The target here is a hemerythrin-like domain-containing protein from Azospirillum, and the binder is a minibinder of 64 residues. Hemerythrin-like domains are typically bundles of helices, often with a metal site inside.

Target sequence: MHADSRTGQLLHEDHHRAIDLLNALDRFLVLTGEDRPPACDEPDARKLLADLSPELGRELERHFALEEALFPRIAAAGAYELTADLDADHQTLLPLARRLARLCDLALREGFDEETWPVFRYFGRELVDGLVLHIQKEEGSLLAAVDEVLTPEQDAQLADAQASA

The site combines two kinds of surface. Helical residues L103, L106, P118, V119, Y122 and F123 offer greasy and aromatic contacts, with R99, R102, E110, T116 and E126 among them. A loop adds three acids in a row: D113, E114 and E115.

Starting binder sequence: MDEIKEFLKNFKKSFSSFFKKHKSKELAEIFFEFFKDKFGKKFPKYASEAVELLEKFYDSLDFN

Backbone model:
Amino acid sequence: MHADSRTGQLLHEDHHRAIDLLNALDRFLVLTGEDRPPACDEPDARKLLADLSPELGRELERHFALEEALFPRIAAAGAYELTADLDADHQTLLPLARRLARLCDLALREGFDEETWPVFRYFGRELVDGLVLHIQKEEGSLLAAVDEVLTPEQDAQLADAQASA
Amino acid sequence: MDEIKEFLKNFKKSFSSFFKKHKSKELAEIFFEFFKDKFGKKFPKYASEAVELLEKFYDSLDFN
Repeated sequence: MHADSRTGQLLHEDHHRAIDLLNALDRFLVLTGEDRPPACDEPDARKLLADLSPELGRELERHFALEEALFPRIAAAGAYELTADLDADHQTLLPLARRLARLCDLALREGFDEETWPVFRYFGRELVDGLVLHIQKEEGSLLAAVDEVLTPEQDAQLADAQASA
Repeated sequence: MDEIKEFLKNFKKSFSSFFKKHKSKELAEIFFEFFKDKFGKKFPKYASEAVELLEKFYDSLDFN
């Protein structure tokens, strides 16, 4: 996806980074059996958990905040159903992502066991499915709308604010 | 219903075992959210009543 605005390009970069990690999480869940917790001293697993925690915590919150700042402008331009759908996704996905980020942090400190592994798998699977679909909706519809509703001055203002966040 | 009571009994046992093992209020809250989601899916007709009972149980716990 190629966006014309700086704001749209920042959103697209966030989406690409998130999709890469969600694909890695999906592979981790698929390759790791339900019945046996993975060893968290394995370097690839540790790297995934360490990358996921900030992505699903602070970075996702920052990403959603920028989009939510744009939603009123996009809704006023006529796309009320799109922004309502995306906002509902944010309300569902952010708490889910925060739980998974905390499970990543705990696993890095203590590992997975027979009780924490099913919880991680459950929320992980829900997050992968939900957030990938959400990002696809934004790539398919939101980024074009962002380019259309921002003046060059508004675009620079939002992009500069996001860079200093 | 007897089905709901049996689920709650099993939850209380599992939760006590989980908390004894991990001793983390933060993880207990995540585990509680996991069980609420599972319970709502297992008993969709009674989901709001069942969640209320689970929350009353959770609120009665002392994590000191």

The binder meets this site with its first two helices. On helix 1, F18 lies against the target's E115 and T116, while K21 and H22 reach D113. On helix 2, E26 and E33 pair with R102 and R99, L27 touches L106, and I30, F31 and F34 cover L103, V119, Y122 and F123. Further along, D37 and K41 sit by Y122 and E126. Every structure and every verdict on binding below is a model's estimate, plausible perhaps, but never tested at the bench.

What happens if the greasy stretch of helix 2 is rebuilt with L27F + I30T + F34P? In the starting binder, L27 touches the target's L106, I30 touches L103 and F123, and F34 covers V119, Y122 and F123. The candidate is predicted to destabilize the complex by a large margin, so the starting binder remains the best design so far. The model finds no dependable placement, so there are no new contacts to read. Proline is a poor fit inside a helix and threonine is less greasy than isoleucine, which may contribute, but the three mutations cannot be separated.

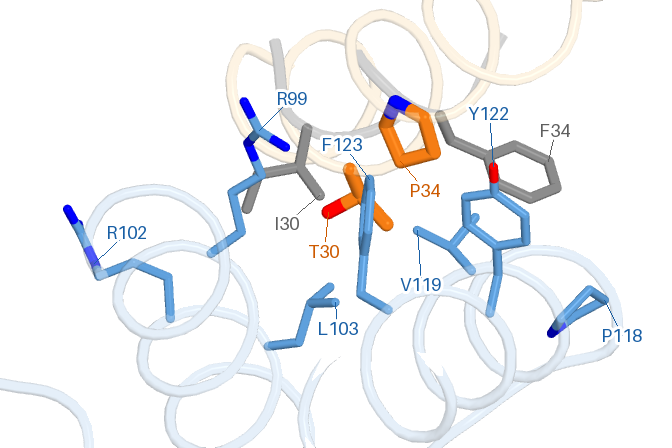
Close-up of binder mutations I30T and F34P laid onto the earlier pose, old side chains gray, new ones orange, and target residues R99, R102, L103, P118, V119, Y122 and F123 blue. Only one of the repeated predictions is pictured each time, with dashes for its possible hydrogen bonds; only those that persist from model to model count as bonds in the text.

Can the charged residues be swapped for neutral ones, as in K21Y + E26N? K21 forms a salt bridge with the target's D113, and E26 forms one with R102. This candidate is far inferior by the score, and nothing is carried forward. Its predicted pose is too uncertain to show what replaces the lost pairs. Both mutations remove a charge that faced an opposite one, a likely handicap, though which matters more is unknown.

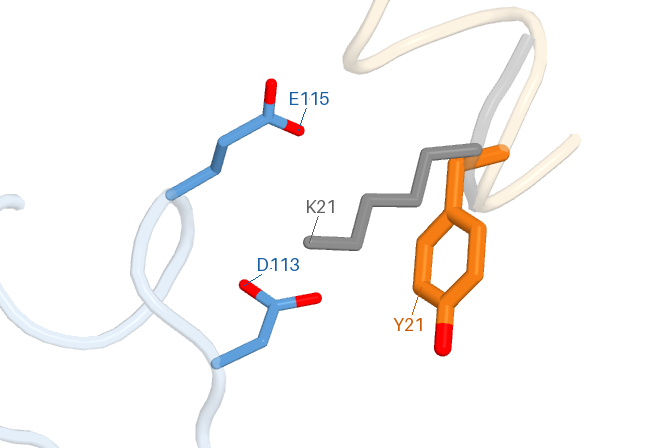
Close-up of binder mutation K21Y, with target residues D113 and E115.

Suppose charge is reversed instead, with E26K + L27F + D37K. E26 pairs with the target's R102, L27 touches L106, and D37 lies on Y122 with the like-charged E126 nearby. Would the lysines help? The candidate is expected to be a much weaker binder, and the best design so far is unchanged. Again the model commits to no clear pose. K26 would put a positive charge where E26 met an arginine, a plausible source of repulsion; K37 ought to suit E126, yet any such benefit does not rescue the trio.

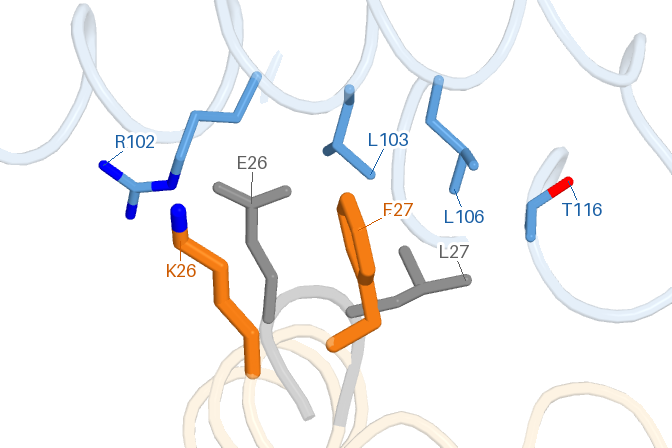
Close-up of binder mutations E26K and L27F, with target residues R102, L103, L106 and T116.

How much greasy surface can be given up? F18L + E26T + I30T + F34E changes four contact residues: F18 against the target's E115 and T116, E26 paired with R102, I30 on L103 and F123, and F34 on V119, Y122 and F123. The result is predicted to impair binding severely, and the starting binder stays in place. No trustworthy interface emerges. A charged glutamate in place of F34 is probably costly beside greasy target residues, but four simultaneous mutations hide the individual effects.

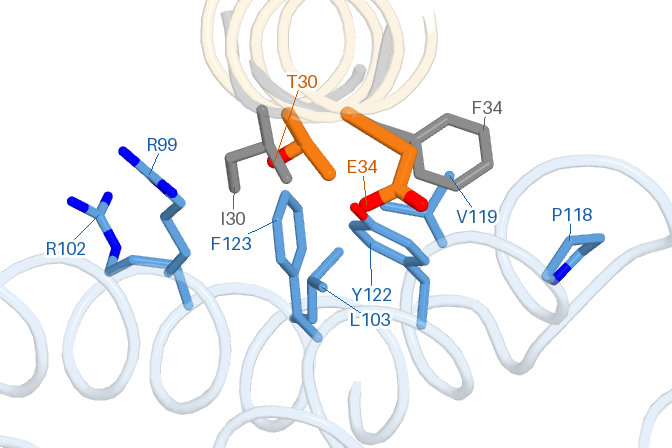
Close-up of binder mutations I30T and F34E laid onto the earlier pose, with target residues R99, R102, L103, P118, V119, Y122 and F123.

Now consider E33L + F34Y + K38V. E33 has a salt bridge with the target's R99, F34 covers V119, Y122 and F123, and K38 only grazes Y122. Is giving up a salt bridge affordable? This candidate is a better predicted binder, and all three mutations are carried forward. L33 still rests on R99, Y34 keeps its old neighbours and adds P118, and V38 settles against Y122. The broader greasy and aromatic contact may outweigh the lost charge pair, though the credit belongs to the trio.

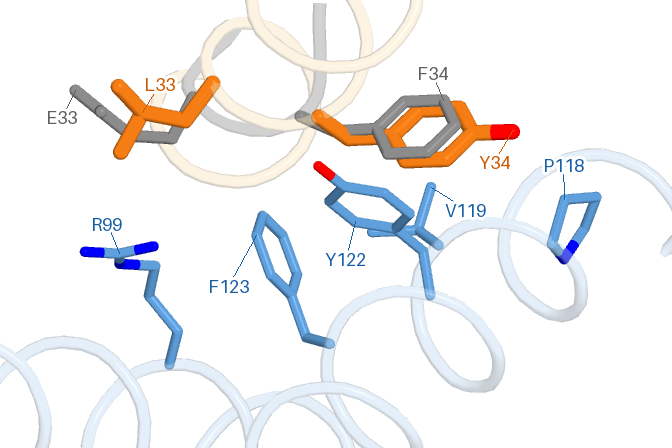
Close-up of binder mutations E33L and F34Y, with target residues R99, P118, V119, Y122 and F123.

Is that new tyrosine replaceable by the original ring? I30L + Y34F tests this alongside a change of greasy shape. I30 now touches the target's R99, L103 and F123, and Y34 touches P118, V119, Y122 and F123. The pair is predicted to destabilize the complex, so I30 and Y34 stay. L30 gains R102 but loses F123, and F34 loses P118. H22 gains a hydrogen bond to E115, while E26 shifts from R102 to L106. The lost contacts at the mutated positions are a reasonable suspect, without showing which mutation does more harm.

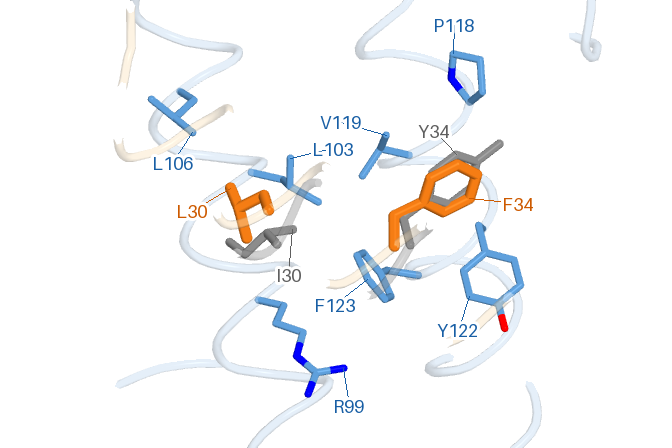
Close-up of binder mutations I30L and Y34F, with target residues R99, L103, L106, P118, V119, Y122 and F123.

Does position 34 need a ring at all? F18Y + E26D + Y34L offers leucine there. F18 touches the target's E115 and T116, E26 lies on R102, and Y34 spans P118, V119, Y122 and F123. By the score the candidate is greatly inferior, leaving the best design so far as it was. The model gives no reliable pose. Leucine is greasy but not aromatic, so a missing ring beside Y122 and F123 could be part of the problem, with two other mutations also in play.

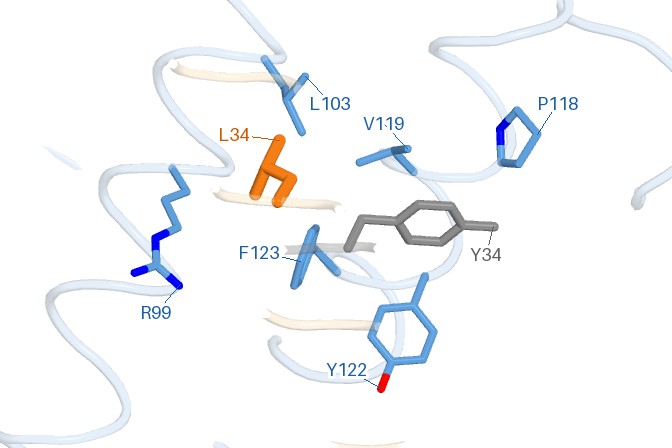
Close-up of binder mutation Y34L, with target residues R99, L103, P118, V119, Y122 and F123.

What about F18M + A50G + Y58F? F18 sits against the target's E115 and T116, while A50 and Y58, both on helix 3, have no steady contact with the target. The new candidate is expected to be a stronger binder, and its three mutations join the best design so far. M18 keeps E115 but not T116, which L27 now touches instead, and K21 gains a salt bridge with E115. That added charge pair is a possible benefit; the separate effects of the helix 3 mutations remain unknown.

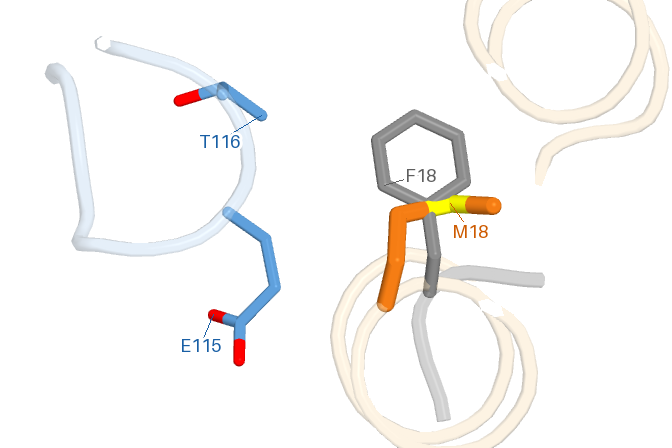
Close-up of binder mutation F18M, with target residues E115 and T116.

Would more polar groups suit the middle of helix 2? F31Y + Y34Q replaces F31, which touches the target's E115 and V119, and Y34, which touches P118, V119, Y122 and F123. Binding is predicted to be badly impaired, and neither mutation is kept. Y31 holds V119 but loses E115; Q34 loses P118; H22 no longer has its hydrogen bond to E110. Glutamine's polar, ringless side chain is probably a poorer match for this greasy patch, although F31Y may also contribute.

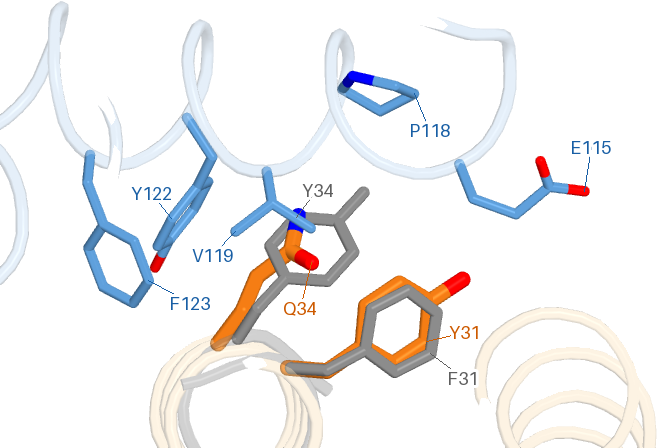
Close-up of binder mutations F31Y and Y34Q, with target residues E115, P118, V119, Y122 and F123.

Consider L27P + D37E, one change of shape and one of length. L27 touches the target's L106 and T116, and D37 lies on Y122. Is the longer acid enough to offset proline? The candidate is a poorer predicted binder, and L27 and D37 remain. P27 has no steady contact, and H22 loses D113 and T116. E37 does gain a hydrogen bond to Y122, despite sitting near the like-charged E126, and L33 reaches F123. The loss of leucine's greasy contact is the likelier drawback.

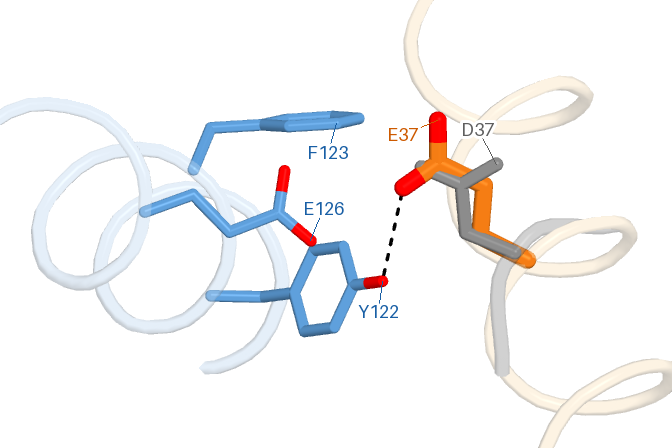
Close-up of binder mutation D37E, with target residues Y122, F123 and E126.

How does the longer acid fare in other company? M1S + D37E + L53I combines it with two mutations at positions that have no steady target contact; D37 itself lies on the target's Y122. The score barely moves, so the best design so far stands. E37 again forms a hydrogen bond to Y122 near E126, and L33 touches F123, but K21 loses its salt bridge with E115. Gains and losses may roughly cancel.

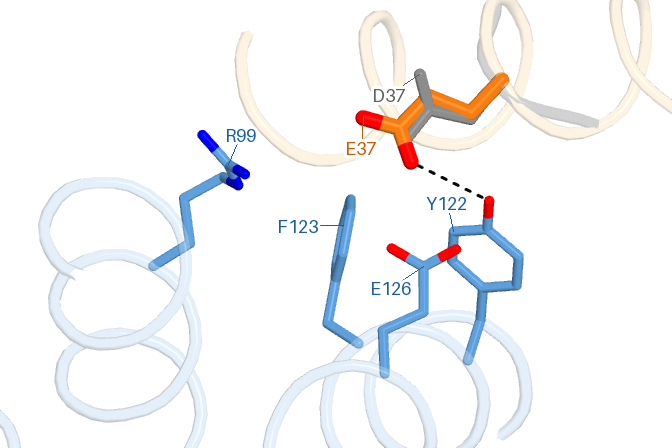
Close-up of binder mutation D37E, with target residues R99, Y122, F123 and E126.

Can the aromatic position take a larger ring? E26Q + L33I + Y34W changes E26 on the target's R102, L33 on R99, and Y34 on P118, V119, Y122 and F123. The candidate is predicted to be about level with the best design so far, which is retained. W34 keeps all its neighbours except P118, I33 adds F123, and I30 adds R102, while Q26 loses steady contact. Keeping an aromatic ring at 34 may help explain why little changes.

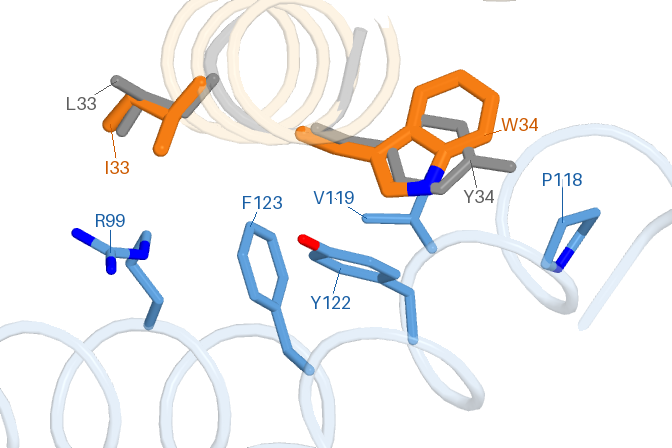
Close-up of binder mutations L33I and Y34W, with target residues R99, P118, V119, Y122 and F123.

With so many acids nearby, is an arginine at position 27 attractive? K21N + L27R + L33Q tries one. K21 has a salt bridge with the target's E115, L27 touches L106 and T116, and L33 rests on R99. Despite the appeal, this is expected to be a far weaker binder, and it is set aside. R27 does form salt bridges with E110, D113 and E115, and Q33 still touches R99. But N21 has little hold on E115, and H22 loses E110, D113 and T116. New charge pairs evidently do not make up for what the trio loses.

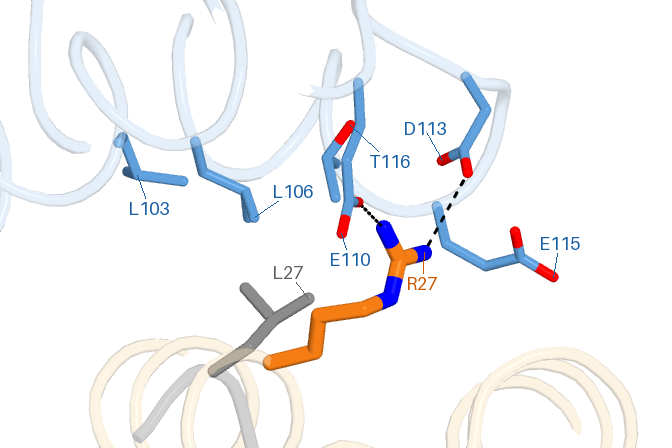
Close-up of binder mutation L27R, with target residues L103, L106, E110, D113, E115 and T116.

Next, one side chain shrinks and another grows: I30V + D37W. I30 touches the target's R99, L103 and F123; D37 lies on Y122. Does the surface accept both? The pair is predicted to destabilize the complex strongly, so both original residues stay. Oddly, V30 and W37 keep the same neighbours. The losses fall on helix 1, where M18 and K21 lose E115 and H22 loses D113, though H22 gains L106. Why the drop is so large is not clear from these contacts.

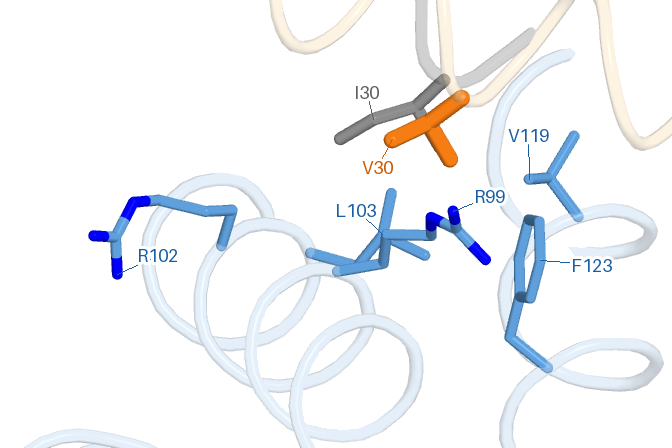
Close-up of binder mutation I30V, with target residues R99, R102, L103, V119 and F123.

D37E returns with a different partner in D37E + G40A. D37 touches the target's Y122, and G40, further along helix 2, has no steady contact. Does the partner matter? The prediction is essentially unchanged, and the best design so far is kept. E37 forms its hydrogen bond to Y122 and L33 gains F123, while K21 loses the salt bridge with E115. As before, gain and loss may balance.

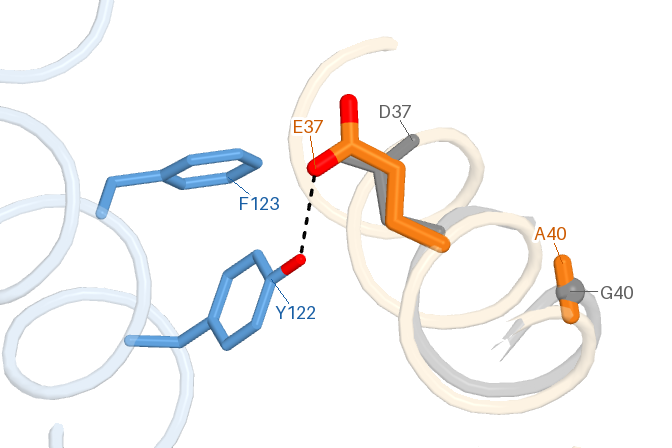
Close-up of binder mutations D37E and G40A, with target residues Y122 and F123.

What if the same acid comes with K23R + D37E + L53I + L61F? Only D37 has a steady contact, on the target's Y122; the other three positions have none. This candidate is superior by the score, and all four mutations are carried forward. The contact changes look familiar: E37 bonds to Y122, L33 reaches F123, and K21 loses E115. Since D37E and L53I together, with M1S, made little difference, K23R, L61F or the combination may matter, but the contacts do not show how.

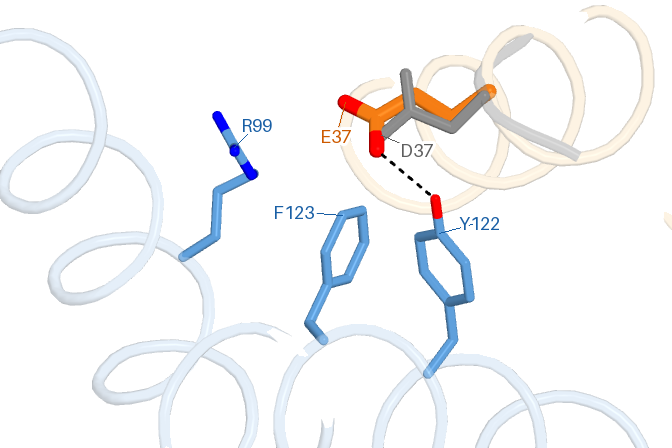
Close-up of binder mutation D37E, with target residues R99, Y122 and F123.

Could helix 1 take its phenylalanine back while position 34 turns polar? M18F + Y34N asks both. M18 touches the target's E115, and Y34 covers P118, V119, Y122 and F123. The candidate is predicted to impair binding greatly, so M18 and Y34 remain. The model offers no dependable pose. F18 served in earlier designs, so the small, polar N34 is the more natural suspect, but this is an inference from a double change.

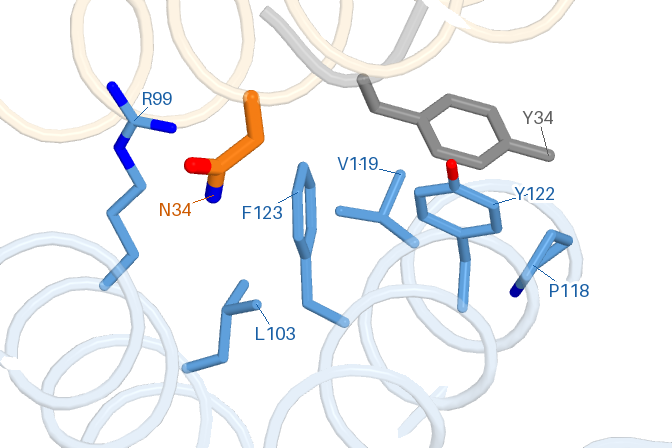
Close-up of binder mutation Y34N, with target residues R99, L103, P118, V119, Y122 and F123.

F31D + E37M swaps a greasy residue for an acid and an acid for a greasy residue. F31 touches the target's E115 and V119; E37 touches Y122 and forms a hydrogen bond to it. Is this trade neutral? It is a much poorer predicted binder, and the best design so far holds. D31 has only a weak hold on E115 and V119, M37 keeps Y122 but not the hydrogen bond, and H22 loses D113. New contacts from M18 to T116 and I30 to R102 do not compensate. An acid facing E115 is probably unfavorable.

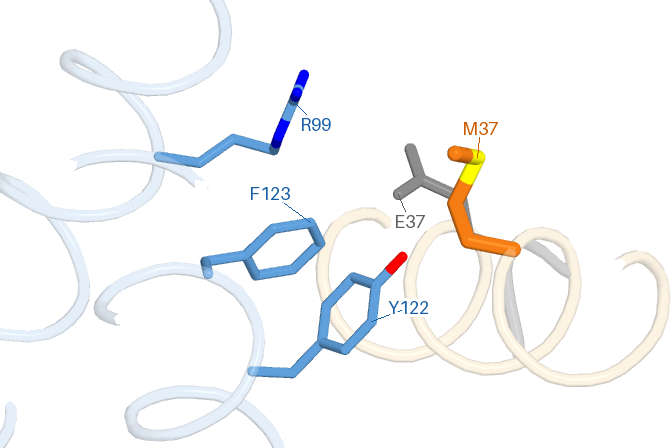
Close-up of binder mutation E37M, with target residues R99, Y122 and F123.

Finally, can mutations away from the interface matter? F11Y + F19W changes two helix 1 residues that have no steady contact with the target. The pair is predicted to improve binding, and both mutations are kept. Neither new side chain touches the target, yet S17 now meets E115, K21 regains its salt bridge there, and F31 reaches T116. Perhaps the mutations subtly alter how helix 1 is held, but the contacts cannot prove it.

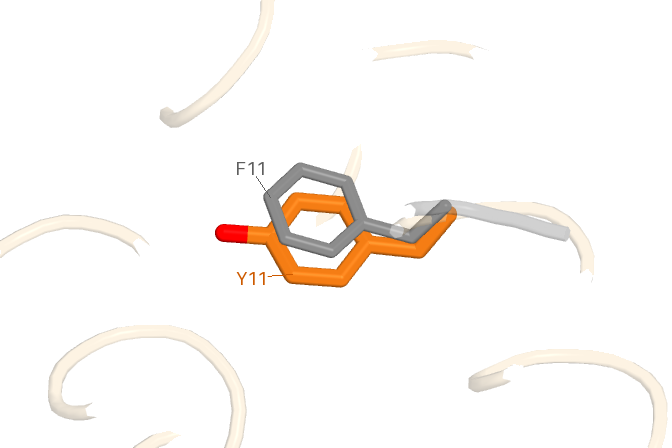
Close-up of binder mutation F11Y, with no target residue close enough to be drawn.

This last candidate is the overall best, and it is predicted to bind far more strongly than the starting binder.

Final binder sequence: MDEIKEFLKNYKKSFSSMWKKHRSKELAEIFFLYFKEVFGKKFPKYASEGVEILEKFFDSFDFN

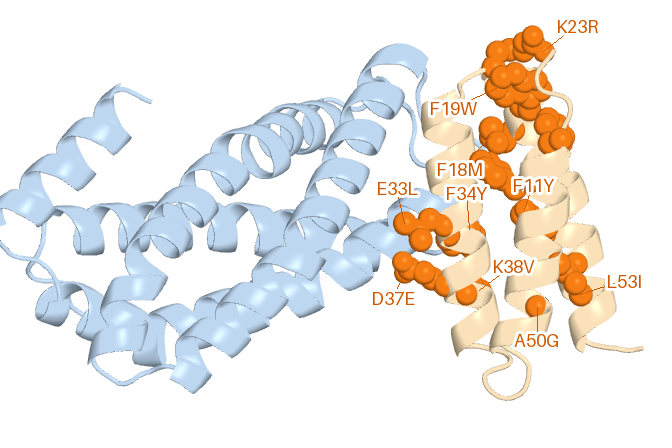
The whole final complex, target pale blue and binder pale orange, with side chains that differ from the starting binder shown as orange spheres.

What, then, does this target want? The predictions favor a greasy, partly aromatic face on helix 2, framed by well-placed charges. Position 34 carries much of it: tyrosine is the choice retained against P118, V119, Y122 and F123, tryptophan is roughly level in its trio, and proline, glutamate, leucine, glutamine and asparagine all appear in candidates that fall far behind. Leucine at 27, isoleucine at 30 and phenylalanine at 31 are worth keeping, since every candidate that replaces one of them scores lower, though always alongside other mutations. At 33, leucine or isoleucine suits the surface by R99 and F123, while glutamine appears only in a poor trio. Valine at 38 belongs to a successful trio but is not tested alone.

Around that face, lysine at 21 suits the acidic loop, and both candidates that remove it do badly. Glutamate at 26 can pair with R102; glutamine is tolerated in one trio, while lysine, asparagine, threonine and aspartate appear only in much weaker candidates. Glutamate at 37 can bond to Y122, but its benefit depends on its company, and lysine, tryptophan and methionine there all accompany large losses. At 18, methionine is the retained choice. H22 and K41 also make polar contacts, but neither is varied here.

The predictions advise against polar or charged replacements in the greasy center, even when they create new salt bridges, and against proline in helix 2. They also suggest looking beyond the interface, because mutations without target contacts accompany several gains. Those gains are real only within the model until someone measures binding.